User: What chemical problem does this site on NfuA, an Fe-S cluster biogenesis protein from Chromatiaceae, pose for a binder?

Expert: Its helices and strands mix greasy patches with arginines. A binder must cover the nonpolar surface without stranding charged groups away from water or a partner. Every structure and binding verdict here comes from computation, not experiment.

User: The target is: MPDTDTSDSAASVSARTGEFDPEQRSLIEAIIASVRPMIQGDGGDIELVAIAGDIIRVRLTGACLHCALAGQTLGGIRRQMVEQLGVPVRVLPASD

The starting design, a 92-residue minibinder, is: PSKKELEEFQKNVINMLKIFMYDLIEFYAENADYPNLTAERFKKDFDEMIIFLINEAKKRGFLSEELLRELREVKEEYYKILDILDELRKAQ

Here is the predicted structure of the unmutated complex.
């Protein structure tokens, strides 16, 4: 009698409510960390500022701020996050 | 800043904004089954990016009438494309 659910069911429900569980937050943080060395090599930096619903706010600083690399990075991060999380997310720059 | 520095900054900002625009357009088109991802929200997201870029230009002394004109042109193009896609989505 399969009344006990697998852990996969709990993860699916969490994604539908628009809140990210700790594993999902770790994935978001890891993706941002994975691109930091490339951005730092170009004289800039990126940091996670906030996660609010489906919006991931990042701060871009330094020489990379307004270059083609910044545009590619924001799009690349969004695509990686959607791939790993299985739900759409929006990546936006932080004010300040 | 020199005229050359201003032109280079302007070119870089517009190129970055266009890359961001095309990514958002593709994202919108691919996610019709998520009703909270509306054209209105995608327009607001783009407006936020433009405001961010204007503020960065101001901080660095690179704001110009030409940059503002080009930013407006990209925004108008984005809005037109989203409106077309929204009409197609509603026709389904």
């Amino acid at each position: 009698m399969p009344d006990t659910d697998t852990s996969d069911s709990a993860a699916s429900v969490s994604a539908r409510t628009g809140e990210f569980d700790p594993e999902q937050r770790s994935l978001i943080e890891a993706i941002i960390a994975s691109v930091r060395p490339m951005i730092q090599g170009d004289g800039g930096d990126i940091e996670l500022v906030a996660i609010a619903g489906d919006i991931i706010r990042v701060r871009l600083t330094g020489a990379c701020l307004h270059c083609a690399l910044a545009g590619q990075t924001l799009g690349g991060i969004r695509r990686q996050m959607v791939e790993q999380l299985g739900v759409p997310v929006r990546v936006l720059p932080a004010s300040d | 800043p020199s005229k050359k520095e201003l032109e280079e900054f302007q070119k870089n900002v517009i190129n970055m904004l266009k890359i961001f625009m095309y990514d958002l357009i593709e994202f919108y088109a691919e996610n019709a089954d998520y009703p909270n991802l509306t054209a209105e929200r995608f327009k607001k997201d783009f407006d936020e990016m433009i405001i961010f870029l204007i503020n960065e230009a101001k901080k660095r002394g690179f704001l110009s009438e030409e940059l503002l004109r080009e930013l407006r042109e990209v925004k108008e193009e984005y809005y037109k494309i989203l409106d077309i896609l929204d009409e197609l989505r509603k026709a389904q």

The first mutant changes the binder's N to E at position 31, E to D at 48 and E to Q at 56. How does it fare?

Expert: It is predicted to bind far more weakly, so the start remains the incumbent, the best design so far. In helix 2, the shorter D48 gives up a salt bridge to target R57 and rests against target L92. Position 56 leaves target L65, and 31 loses its faint touch on target P88. Any of these could contribute.

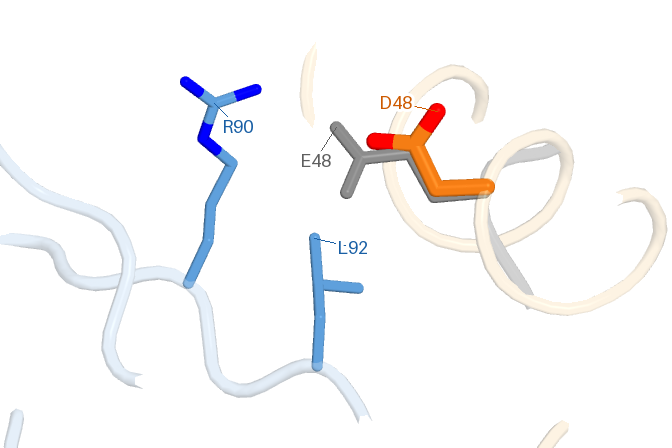
E to D at 48 near target R90 and L92, with the old binder laid onto the new pose, the old side chain gray, the new orange and the target blue. The close-ups each come from a single predicted structure, whose polar contacts are dashed; the description keeps to bonds found in a majority of the models.

User: What about D to L at 45?

Expert: The substitution is predicted to be very harmful and is dropped. In helix 2, D45 pairs with target R90 and lies against target L92, whereas the mutant has no reliable docking. Leucine cannot balance an arginine, which suggests that the salt bridge anchors the interface.

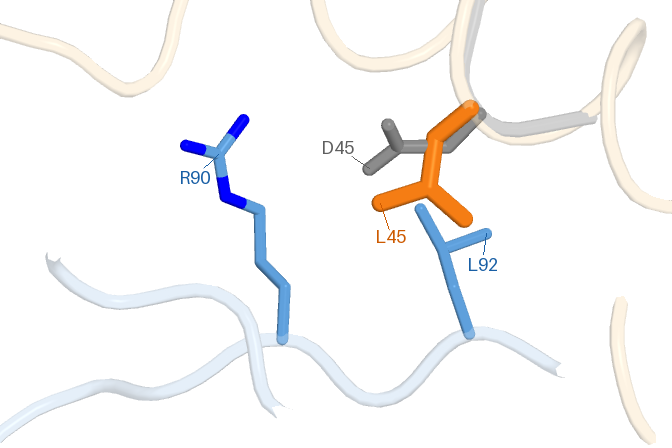
D to L at 45, with target R90 and L92.

User: And F to D at 27, Y to A at 34 and M to I at 49?

Expert: This is a poorer predicted binder, so the incumbent stays. On helix 1, F27 covers target R78, P88, V89 and R90, while aspartate offers only a salt bridge to R78. A34 lets go of target P88, though I49 keeps target P93 and adds L92. Lost ring packing may outweigh the gains.

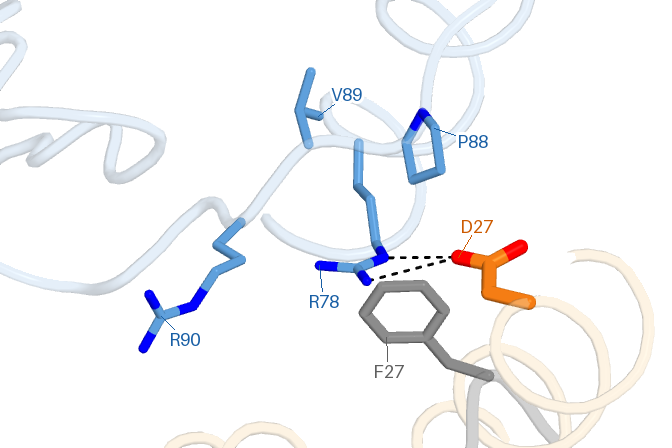
F to D at 27, with target R78, P88, V89 and R90.

User: F to Y at 27, D to N at 45 and F to Y at 52?

Expert: The mutant is much less likely to bind, by the model, and is discarded. Its placement is too uncertain to read contacts. Asparagine removes the charge facing target R90, a plausible cause, but both rings change too, including the one against target L65 and P93.

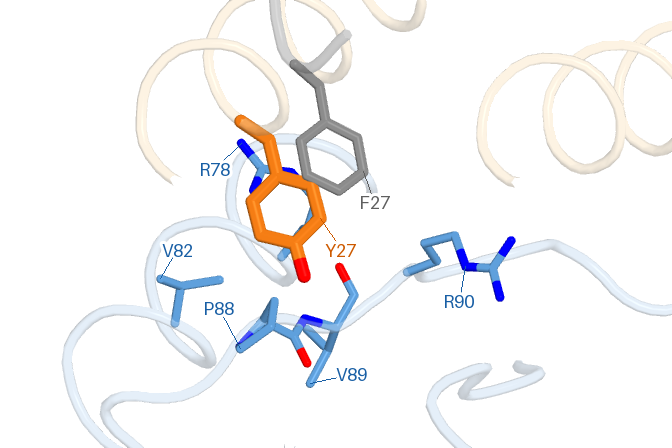
F to Y at 27, with target R78, V82, P88, V89 and R90.

User: F to T at 9, R to F at 41 and E to N at 56?

Expert: Predicted binding is far weaker, and none is kept. The small T9 loses the ring's contact with target H66. F41 removes a positive charge beside target R90 but only grazes it, while N56 still meets target L65. Lost packing may be responsible.

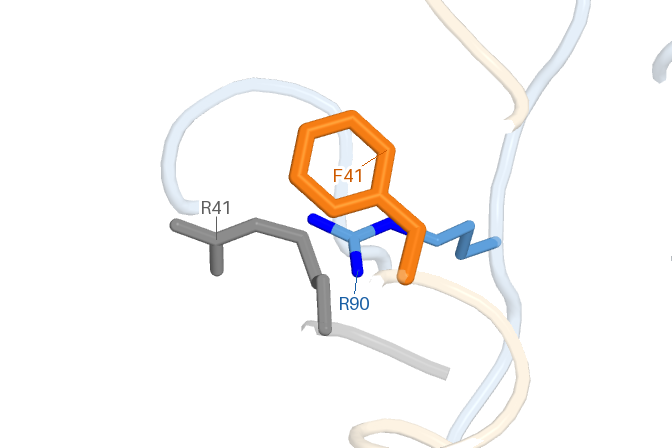
R to F at 41, with target R90.

User: What does F to Y at 27 do alone?

Expert: It is predicted to bind more tightly and becomes the incumbent. The ring stays against target R78, now meets V82, and hydrogen bonds to the target's V89 backbone. Binder F20 also reaches target L74. The hydroxyl probably helps by adding a polar anchor to a packed ring, so the earlier mutant containing it presumably suffers from its changes at 45 or 52.

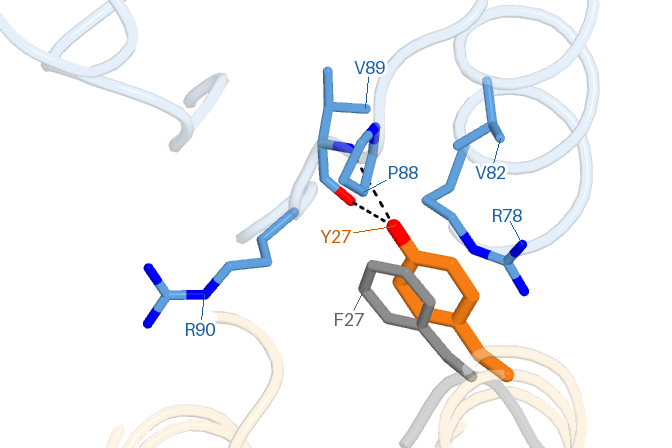
F to Y at 27, with target R78, V82, P88, V89 and R90.

User: Now I to S at 19, Y to E at 27 and R to W at 41?

Expert: The combination is predicted to be very harmful and is set aside. S19 hydrogen bonds to the target backbone at A68 and Q72, and W41 spreads over target P88, V89 and R90. But E27 trades the V89 hydrogen bond for a salt bridge to target R79, and binder D23 loses target R78. The new contacts apparently fail to compensate.

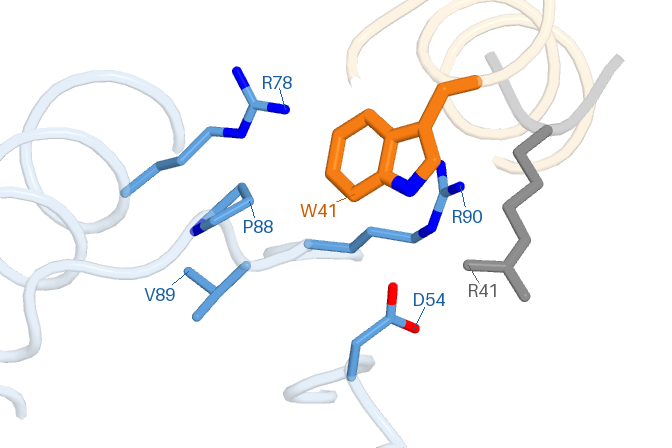
R to W at 41, with target D54, R78, P88, V89 and R90.

User: R to N at 41 by itself?

Expert: Predicted binding is about the same, and the incumbent stands. R41 forms a salt bridge with target D54 but sits near the like-charged target R90. Asparagine loses both attraction and repulsion while still touching R90, so the effects may cancel.

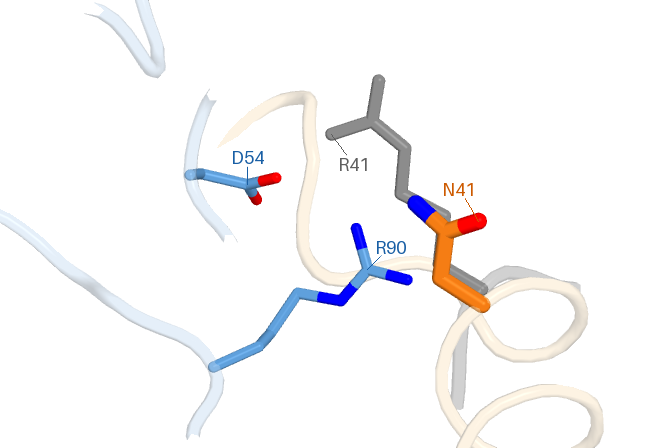
R to N at 41, with target D54 and R90.

User: E to R at 8?

Expert: The charge reversal is predicted to be harmless, but is not adopted. Neither side chain at this helix 1 position steadily touches the target. Elsewhere, binder K59 gains a salt bridge to target D96 and contacts with target H66 fade, with no net effect.

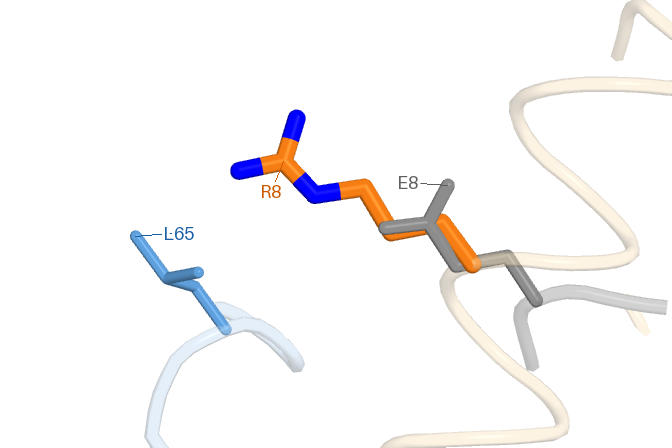
E to R at 8, with target L65.

User: L to M at 37, R to N at 41 and E to K at 87?

Expert: This is a better predicted binder, and all three substitutions enter the incumbent. In the loop, M37 keeps target P88 and extends to R90, which N41 also touches. K87, on helix 3, has no steady contact. The pose shifts, bringing binder F9 onto target C67 and binder F20 onto target G71. Since N41 alone changes little, methionine's reach is a tempting explanation, but it is never isolated.

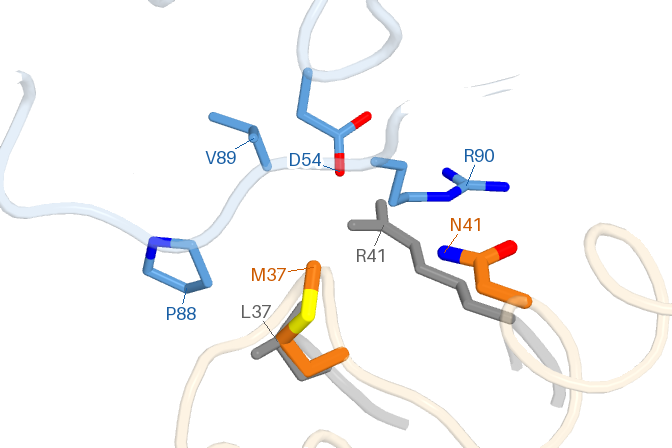
L to M at 37 and R to N at 41, with target D54, P88, V89 and R90.

User: M to D at 49?

Expert: The mutant is about as likely to bind, by the model, and is not kept. In helix 2, M49 leans on target L74, while aspartate merely brushes L74, L92 and P93. That packing seems dispensable.

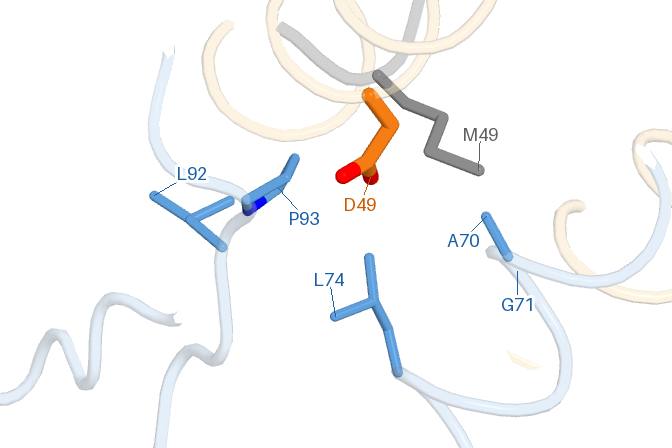
M to D at 49, with target A70, G71, L74, L92 and P93.

User: I to F at 19, Y to N at 27 and F to W at 52?

Expert: Together they are predicted to be harmless, leaving the incumbent in place. In a shifted pose, N27 keeps the hydrogen bond to the target's V89 backbone and adds one to R78. F19 covers target G71 and Q72, and W52 adds target L60 to its P93 contact. These larger rings may offset the one lost at 27.

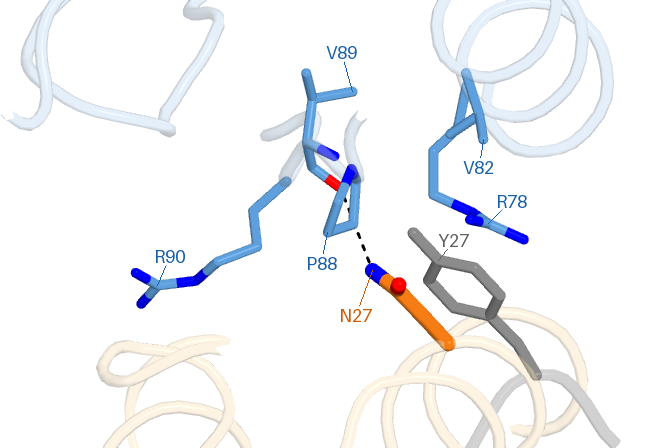
Y to N at 27, with target R78, V82, P88, V89 and R90.

User: N to V at 36, F to L at 52 and E to Q at 56?

Expert: The result is a much poorer predicted binder and is rejected. In the loop, valine cannot keep N36's hydrogen bond to target D54. L52 still meets target P93, and position 56 moves from target C64 to L65 as the pose shifts. That hydrogen bond also disappears in mutants that hold level, so it is unlikely to explain everything.

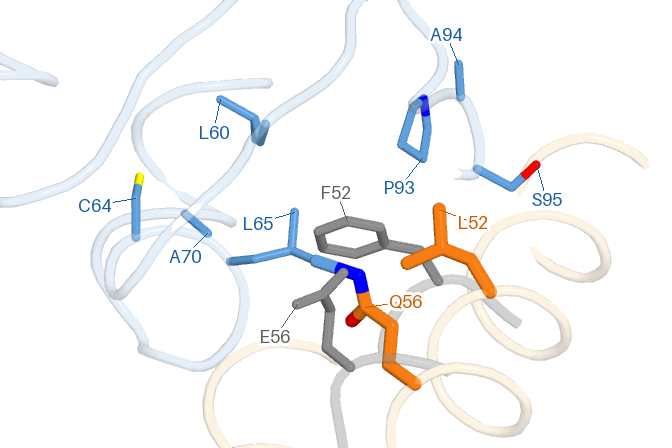
F to L at 52 and E to Q at 56, with target L60, C64, L65, A70, P93, A94 and S95.

User: F to Y at 20, D to T at 23 and Y to A at 27?

Expert: This mutant is predicted to bind much more weakly and goes no further. T23 gives up salt bridges to target R78 and R79, and A27 retains only packing against R78. The pose shifts, and Y20 hydrogen bonds to the target's V91 backbone, apparently too little to repay those losses on helix 1.

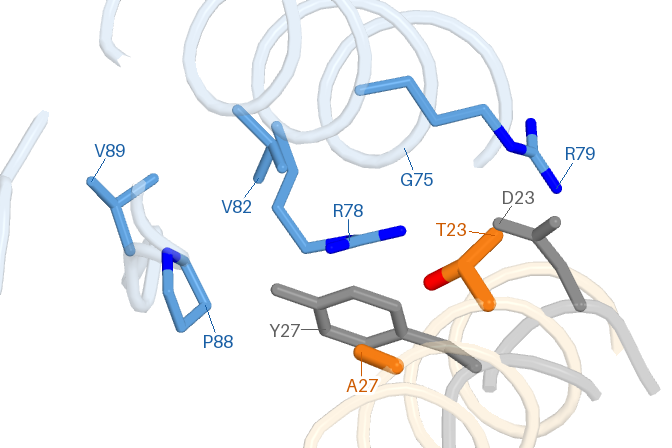
Y to A at 27 and D to T at 23, with target G75, R78, R79, V82, P88 and V89.

User: M to E at 16?

Expert: Predicted binding barely moves, so methionine stays. On helix 1 it lies over target C67, A68 and G71. Glutamate meets target A68 and L69 and hydrogen bonds with G71 and Q72, so polar contacts seem able to replace greasy ones here.

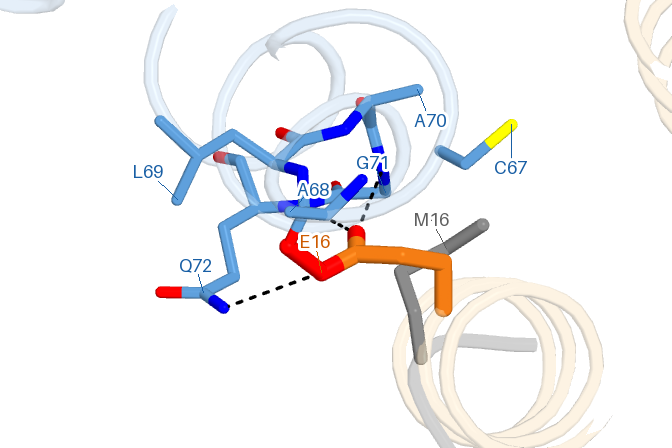
M to E at 16, with target C67, A68, L69, A70, G71 and Q72.

User: Y to H at 34, D to P at 45 and N to V at 55?

Expert: By the model, binding becomes far less likely, and the incumbent holds. No trustworthy complex emerges. Y34 normally touches target P88, and N55 has no steady partner. Proline removes the charge facing target R90 and may distort helix 2, which fits the other replacements of D45.

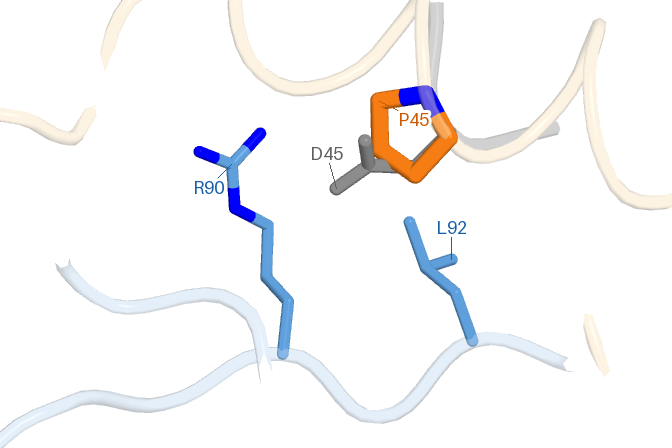
D to P at 45, with target R90 and L92.

User: Y to E at 27, N to D at 36 and K to M at 59?

Expert: The set is predicted to be very harmful and is not carried forward. E27 pairs with target R78 but loses the V89 hydrogen bond. D36 puts negative charge beside target D54, and M59 forfeits the salt bridge to target D96. Each could cost something.

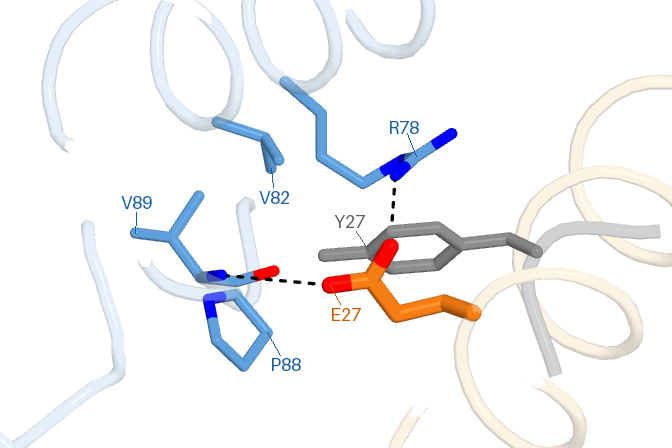
Y to E at 27, with target R78, V82, P88 and V89.

User: M to I at 16, N to Q at 55 and E to L at 56?

Expert: Predicted binding is weaker, and the incumbent is retained. The branched I16 keeps target C67 and A68 but loses G71. Q55 skims target S95, and L56 moves from target C64 to L65. The pose shifts, pulling binder F9, F20 and R60 off their partners, but the contacts single out no cause.

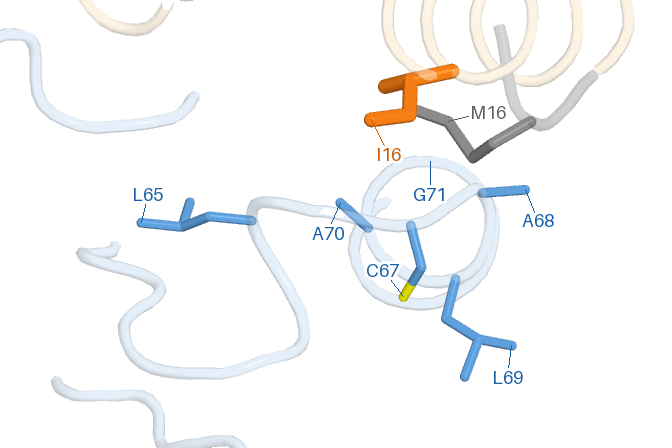
M to I at 16, with target L65, C67, A68, L69, A70 and G71.

User: Which design is best overall?

Expert: The incumbent with Y27, M37, N41 and K87 is a far better predicted binder than the start, with a confidently modelled interface.

Its sequence is: PSKKELEEFQKNVINMLKIFMYDLIEYYAENADYPNMTAENFKKDFDEMIIFLINEAKKRGFLSEELLRELREVKEEYYKILDILDKLRKAQ

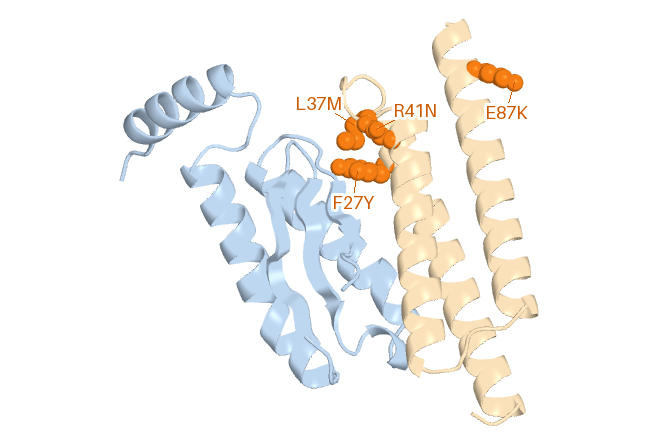
The final complex, with the target pale blue, the binder pale orange and side chains that differ from the start as orange spheres.

User: What does this target want from a binder?

Expert: Most clearly, the predictions favor aspartate at 45, facing target R90, and tyrosine at 27, packing against target R78, V82 and P88 while hydrogen bonding to the V89 backbone.

Evidence from combined substitutions is less direct. It favors acids at 23 and 48 for target R78, R79 and R57, nonpolar bulk at 9, 34, 37 and 52, and a small neutral side chain at 41 alongside M37. Binder positions 8, 16 and 49 tolerate the charged replacements tried.

The predictions argue against removing the charge at 45 and, less certainly, against an acid or alanine at 27, an acid beside target D54, or replacing E56, which changes only in poorer predicted binders.